Mutating a nanobody against a cyclophilin-like fold protein from Roseburia

The target, a Roseburia protein with a cyclophilin-like fold: MVRIQIANQTGTAEALLNDTVAARDFARRLPCTLVAVPVEDGYEAVTAKGCYDPMESVDHFASGDLVWSGGKLLFCARERAVRRPGGIMVIGHMKAGGASWQKLMGEKLSLAVIHETSRKGE

The binder, a nanobody (VHH), in its starting form: QVQLVEYGGGSVQAGGYLRLSCVASGSISSIKKTGWYRQAPGKERELVASISTDGTTYYADSVKGRFTISRDNAKNTVYLQMNSLKPEDTAVYYCAAAKRGSGGIKYWGQGTQVTVSS

Co-folded model of the target and the binder:
Amino acid sequence: MVRIQIANQTGTAEALLNDTVAARDFARRLPCTLVAVPVEDGYEAVTAKGCYDPMESVDHFASGDLVWSGGKLLFCARERAVRRPGGIMVIGHMKAGGASWQKLMGEKLSLAVIHETSRKGE
Amino acid sequence: QVQLVEYGGGSVQAGGYLRLSCVASGSISSIKKTGWYRQAPGKERELVASISTDGTTYYADSVKGRFTISRDNAKNTVYLQMNSLKPEDTAVYYCAAAKRGSGGIKYWGQGTQVTVSS
């Protein structure tokens, strides 16, 4: 599993990426910046198209999931069953913090891999 | 629980053919997709072909036009017909299954060796 930080000028949040091909491919392209704008199911950003394994698709997402679909990344704010040929790629999940990560959306976000579990400077 | 067993691996000369079978048993009604993966020495495992219960198929570019995946529901068996085999097709071939409603692959077979000699 890969931990990532999501940040803007007002705060930070963390997500945990899973072991799917799409999740690993997304992580290799970090650090990056993106803007996630409101959509029906949460907040959506344009991303580069990447590699994925069709066998890893699912037909359901939950609030807090990160869903990748052909050049878009959805930060899910609700639960939904998905009726899409080929399904969707859940690549990770926002760590706990209730709705706090949603307050970061709409502004430019910096995304980066957290390579080590470290505490503040010693 | 689901068990997957592969049959049909072996050695063949380039230009030849083989048919692999993946027989599923157990709680098979939960399977939504079945696929064939292969792994050559020193390489990452790759998806070769898959078939969903709705009949949707996928093929890797490297095998498109040469391999055909099909399903026989009466026998709970998924086939991979491999035609025009090349030395690059040499690998261990694995059957894999994904469950309904779950993320990703839940079941793997033990694998069968396919060797294509020039």
């Amino acid at each position: 599993m890969v931990r990532i930080q999501i940040a803007n000028q007002t705060g930070t949040a963390e997500a945990l990426l899973n072991d799917t091909v799409a999740a690993r491919d997304f992580a290799r392209r970090l650090p990056c910046t993106l803007v996630a704008v409101p959509v029906e199911d949460g907040y959506e950003a344009v991303t580069a198209k990447g590699c994925y394994d069709p066998m890893e698709s699912v037909d359901h997402f939950a609030s807090g999931d990160l869903v990748w679909s052909g050049g878009k990344l959805l930060f899910c704010a609700r639960e939904r069953a998905v009726r899409r040929p080929g399904g969707i790629m859940v690549i990770g999940h926002m760590k706990a913090g209730g709705a706090s990560w949603q307050k970061l959306m709409g502004e430019k976000l910096s995304l980066a891999v957290i390579h080590e579990t470290s505490r503040k400077g010693e | 629980q689901v068990q997957l067993v592969e049959y049909g691996g072996g050695s063949v000369q380039a230009g030849g053919y083989l048919r692999l079978s993946c027989v599923a048993s157990g709680s098979i009604s939960s399977i939504k997709k079945t696929g064939w993966y292969r792994q050559a020495p020193g390489k990452e495992r790759e998806l070769v072909a898959s078939i969903s219960t709705d009949g949707t198929t996928y093929y890797a570019d490297s095998v498109k036009g040469r391999f055909t995946i099909s399903r026989d529901n009466a026998k709970n068996t998924v086939y991979l017909q491999m035609n025009s085999l090349k030395p690059e097709d040499t690998a261990v071939y694995y059957c894999a299954a994904a469950k309904r409603g779950s993320g990703g692959i839940k079941y793997w077979g033990q694998g069968t060796q396919v060797t294509v000699s020039s």

The site comprises the target's helical residues P54, M55 and E56, strand residues D65 and V90, and loop residues M1, N18, D19, T20, D53, S57 and V58. Both chains are numbered sequentially, without an antibody scheme. All structures and outcomes here come from computer prediction, not from measurement.

Initially, binder K33 in CDR1 hydrogen bonds to target S57 and the P54 backbone, and framework Y37 to target D53. Both lie against target M55, while binder L47, S50 and Y58 help cover the P54 and M55 patch.

What does G103Y do in CDR3? Predicted affinity rises, making this the best design so far. Glycine only grazes target V58, whereas tyrosine rests against N18, V58 and V90, a partly nonpolar surface that plausibly suits a ring. The pose shifts too, and binder K32 and K33 gain hydrogen bonds to the target backbone at S57 and M55, respectively.

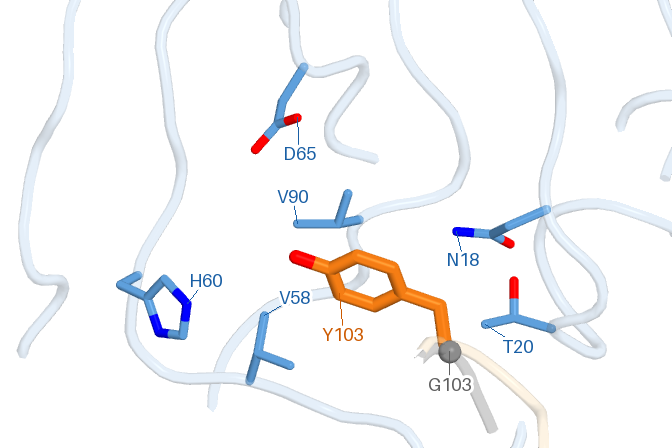
G103Y near target N18, V58 and V90, with the old binder laid onto the new pose, the old side chain gray, the new one orange and target residues blue. These views use one predicted model apiece and draw its polar contacts as dashes; only those that persist from model to model count as bonds in the text.

How does the neighboring mutation G104W fare? It scores far below the best design so far. Glycine lightly touches target D19, T20 and E56, but the tryptophan design has no reliable pose whose contacts could explain the loss.

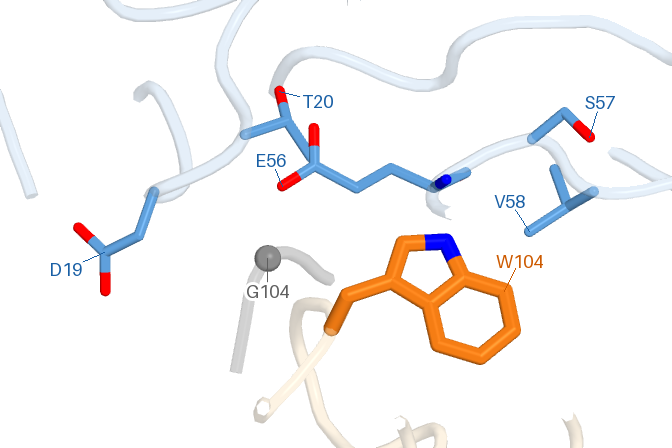
G104W laid onto the earlier pose, near target D19, T20 and E56.

What follows from S50N/Y58G/Y103M? The modelled interface deteriorates. In CDR2, N50 still meets target M55, but G58 loses the ring's contact with P54. Binder M103 covers target N18, T20, V58 and V90. Elsewhere, binder I105 reaches M55, but K33 loses its hydrogen bonds to the M55 and S57 backbone, and K106 its salt bridge to target D53. No single mutation can be blamed.

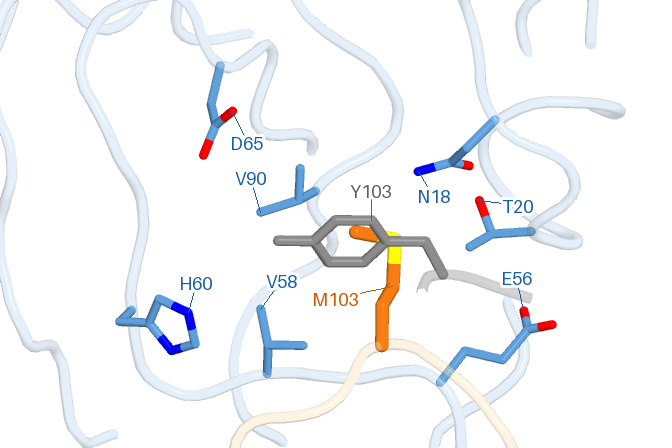
Y103M beside target N18, T20, V58 and V90.

How does K32R/D54G/I105D compare? It comes out ahead in the prediction, and all three mutations carry forward. In CDR1, R32 keeps the hydrogen bond to the target's S57 backbone, while binder position 54 in CDR2 has no stable contact before or after. In CDR3, D105 sits near the like charge of target D19, but the G104 backbone gains a hydrogen bond to that residue. This bond may outweigh the repulsion, though the mutations' separate effects are unknown.

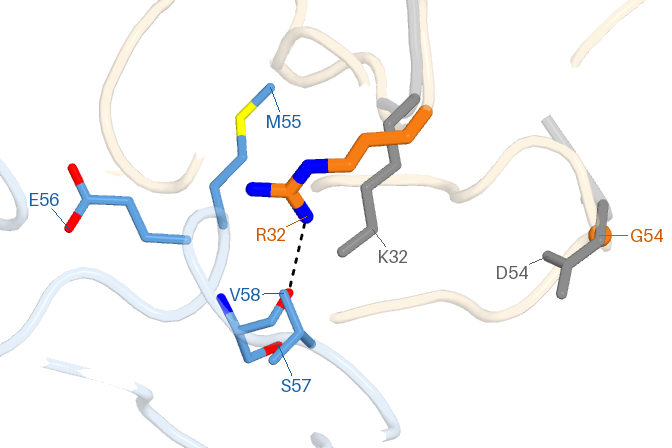
K32R and D54G with target M55, E56, S57 and V58.

What happens with G104L? Predicted affinity falls. Leucine leans against target D19 and T20, but the backbone hydrogen bond to D19 disappears. The added contact may be too small to compensate, even though binder D105 no longer sits close to D19.

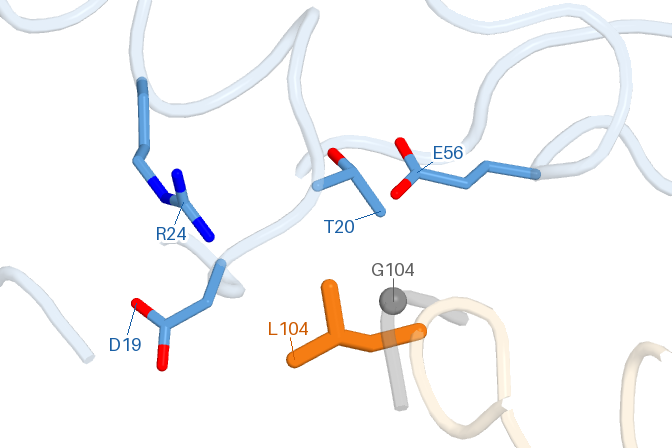
G104L beside target D19 and T20.

What is the effect of R32I? The result is a large predicted loss. Isoleucine, whose side chain cannot hydrogen bond, only brushes target S57 where arginine bonds to its backbone. Binder G104 also loses its bond to target D19, suggesting a disturbance that extends beyond CDR1.

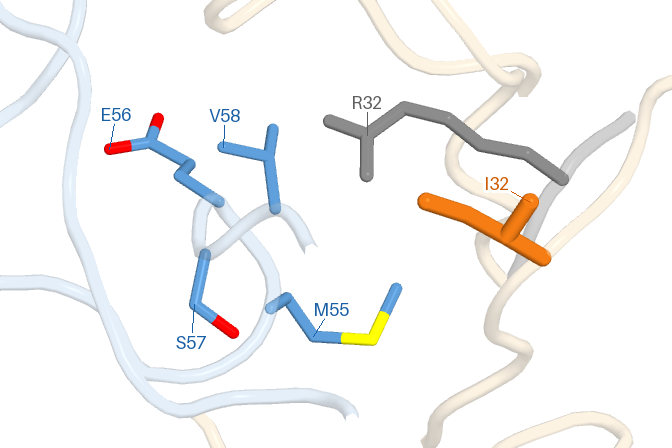
R32I near target S57 and V58.

Where does G35N, in CDR1, leave the design? It lands far behind in the prediction, with no dependable pose. Glycine sits just within reach of target M55, so there may be no room here for a side chain.

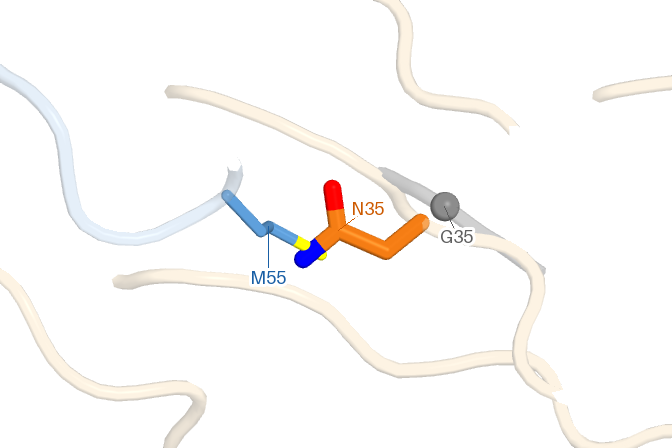
G35N laid onto the earlier pose, beside target M55.

What does G104W do with K32R/D54G/I105D in place? The modelled interface improves, and this becomes the best design so far. Tryptophan gives up the backbone hydrogen bond to target D19 but spreads across M1, N18, D19 and T20, a broader surface than leucine reaches. Binder D105 also no longer lies near D19. Since the same mutation brings a large loss before those three changes, the ring's value appears to depend on its surroundings.

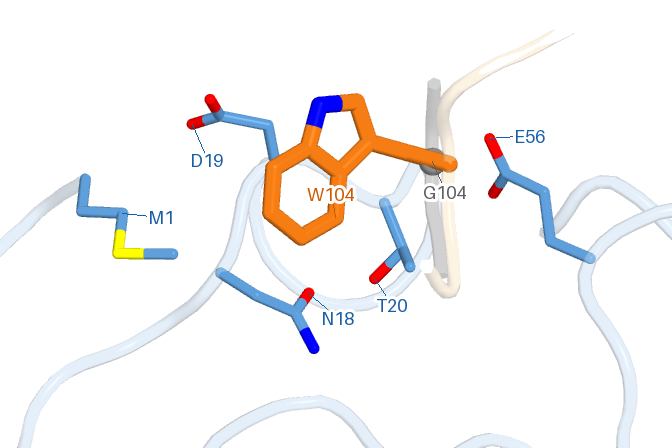
G104W with target M1, N18, D19 and T20.

What comes of K33F/W104H/K106Y? Predicted affinity falls steeply, and the binder cannot be placed with confidence. The mutations remove K33's hydrogen-bonding tip, shrink the ring at 104 and take away the charge that pairs K106 with target D53 and E56. Any of these could contribute.

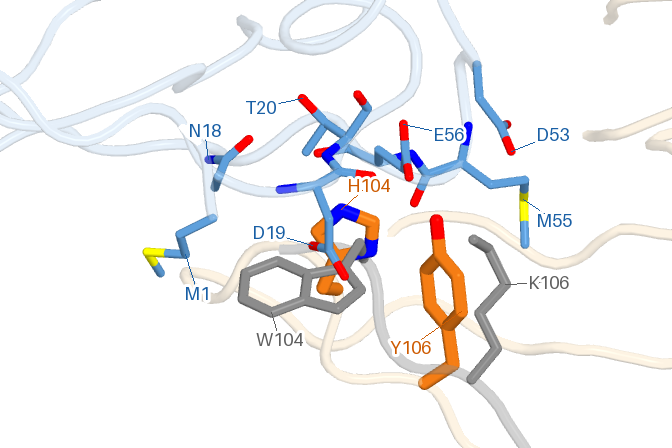
W104H and K106Y with target D19, T20, D53 and E56.

How does the charge reversal K33E turn out? It scores far below the best design so far. Glutamate still touches target M55 and forms a salt bridge with target R84, but lysine's hydrogen bonds to P54 and S57 are gone, probably because a carboxylate cannot donate to backbone carbonyls. Binder R32 also loses its S57 bond and ends up near the like charge of R84.

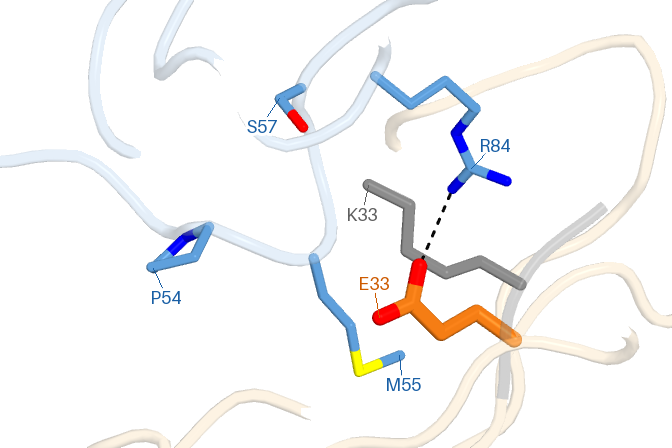
K33E with target P54, M55, S57 and R84.

What about A98L in CDR3? The predicted loss is large, and no trustworthy pose emerges. Alanine makes only glancing contact with target M55, so the bulkier leucine may crowd that residue.

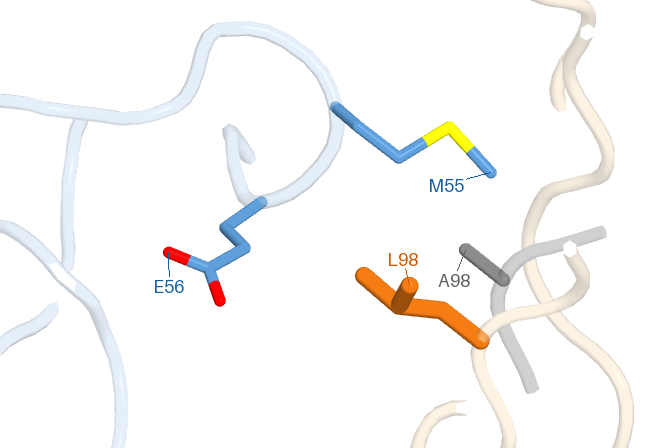
A98L beside target M55 and E56.

How does R32H/K33L/W104N perform? The modelled interface deteriorates sharply. H32 keeps the bond to the target's S57 backbone and meets V58, but L33 retains only the M55 contact and N104 has no lasting partner. Binder Y103 leaves target V58 and V90, and K106 loses its bridge to D53. New contacts, including a salt bridge from binder R100 to target D59, evidently do not make up for these losses.

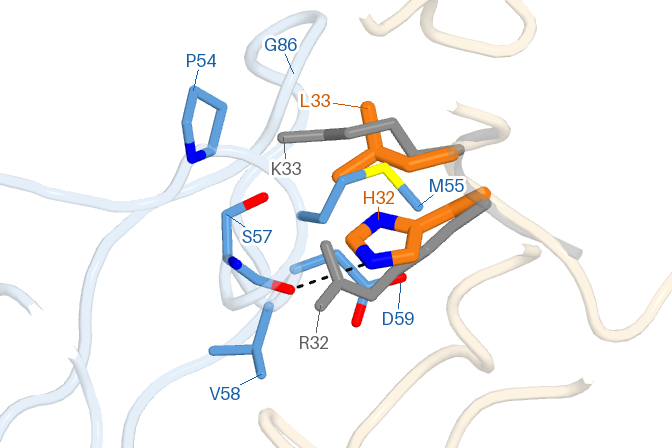
K33L and R32H near target M55, S57 and V58, with the old binder laid onto the new pose.

What does K106N do in CDR3? The design comes out behind in the prediction. Lysine forms salt bridges with target D53 and E56 and lies along M55, whereas the short, neutral asparagine merely skims M55. This acidic patch seems to favor a long, positive side chain.

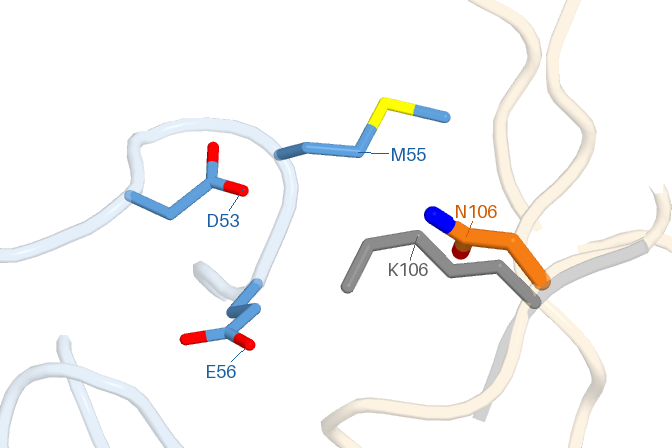
K106N with target D53, M55 and E56.

How does Y103M fare on its own? Predicted affinity falls a long way. Methionine contacts target V58 and V90 just as tyrosine does, and binder S50 gains a contact with M55, so the contacts do not explain the drop. The flat, rigid ring may simply fit better.

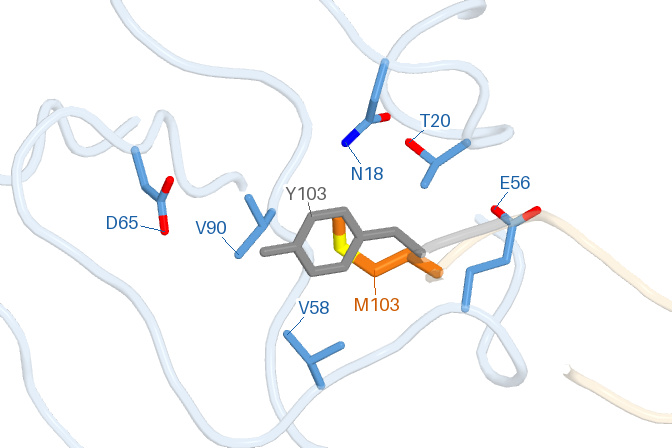
Y103M near target V58, D65 and V90.

What results from G35L? The design scores far lower and has no convincing pose. Leucine might seem a natural partner for target M55, yet it fares like the polar asparagine, which points to size more than polarity as the problem.

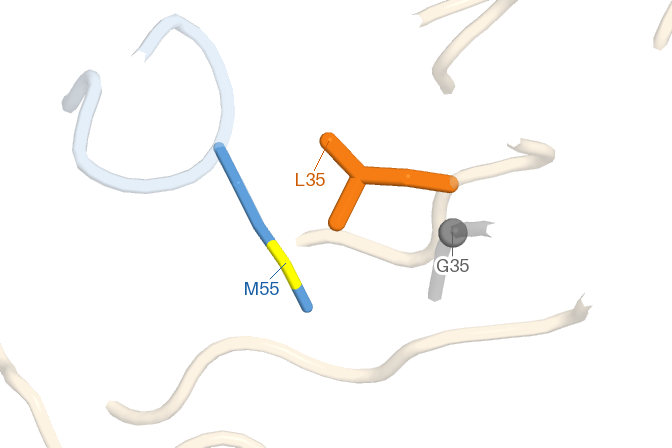
G35L beside target M55.

Where does K33Q/G35A/Y103V stand? It comes out far behind in the prediction, with its placement unresolved. The binder loses the charge at 33, gains a methyl group near target M55 and gives up the ring over target V58 and V90. These effects cannot be separated, so whether alanine alone fits at 35 is unknown.

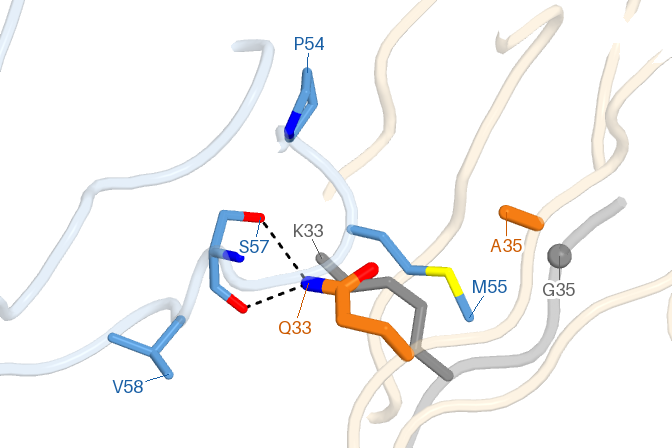
K33Q and G35A with target P54, M55 and S57.

What happens when R32K restores the starting residue? Predicted affinity falls sharply, and the pose becomes uncertain. Lysine bonds to the target's S57 backbone in earlier designs, as arginine does now, so that contact offers no explanation. The mutations acquired along the way may have made the binder reliant on arginine.

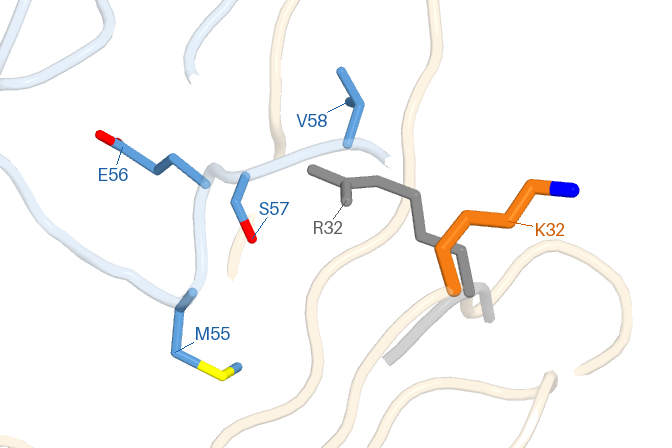
R32K near target E56, S57 and V58.

How does K106R compare? It brings a predicted loss. Arginine keeps the salt bridges to target D53 and E56, but rests against E56 instead of M55. Charge alone thus seems insufficient, and lysine's fit along M55, which asparagine also lacks, may matter.

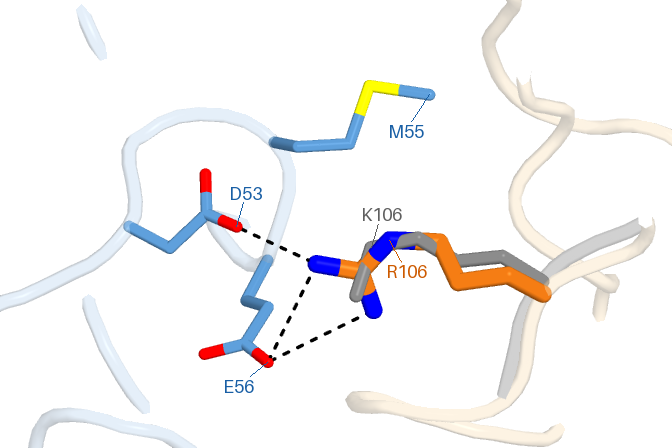
K106R with target D53, M55 and E56.

The best design overall carries K32R/D54G/G103Y/G104W/I105D. It scores far above the start, and its interface is predicted with confidence.

Its sequence: QVQLVEYGGGSVQAGGYLRLSCVASGSISSIRKTGWYRQAPGKERELVASISTGGTTYYADSVKGRFTISRDNAKNTVYLQMNSLKPEDTAVYYCAAAKRGSYWDKYWGQGTQVTVSS

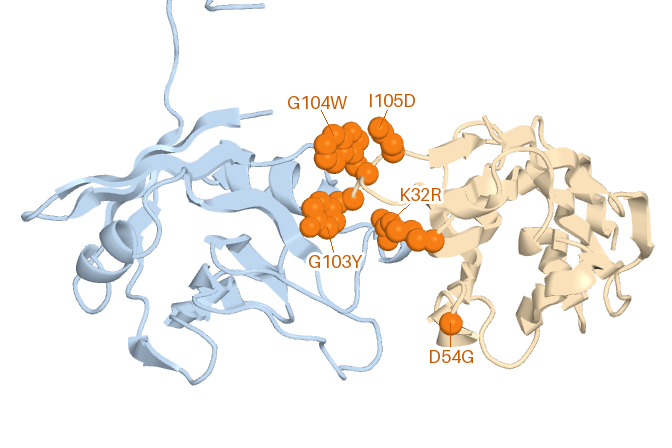
The whole final complex, with the target pale blue, the binder pale orange and side chains that differ from the start as orange spheres.

The predictions favor a binder that surrounds target P54 and M55 while bonding to the polar groups on either side. That means arginine at binder position 32 for the S57 backbone, lysine at 33 for P54 and S57, and lysine at 106 to pair with D53 and E56 while lying along M55. Binder Y37, L47 and Y58 supply aromatic and nonpolar cover, though none is tested alone. In CDR3, large rings are favored: tyrosine at 103 over target V58 and V90, and tryptophan at 104 over target M1 and N18 to T20, the latter only once K32R/D54G/I105D is present.

The predictions argue against added bulk at binder positions 35 and 98, an acid at 33 and loss of the ring at 103. Even swapping lysine and arginine at 32 or 106 lowers predicted affinity in the best design, so side-chain shape appears to matter there alongside charge.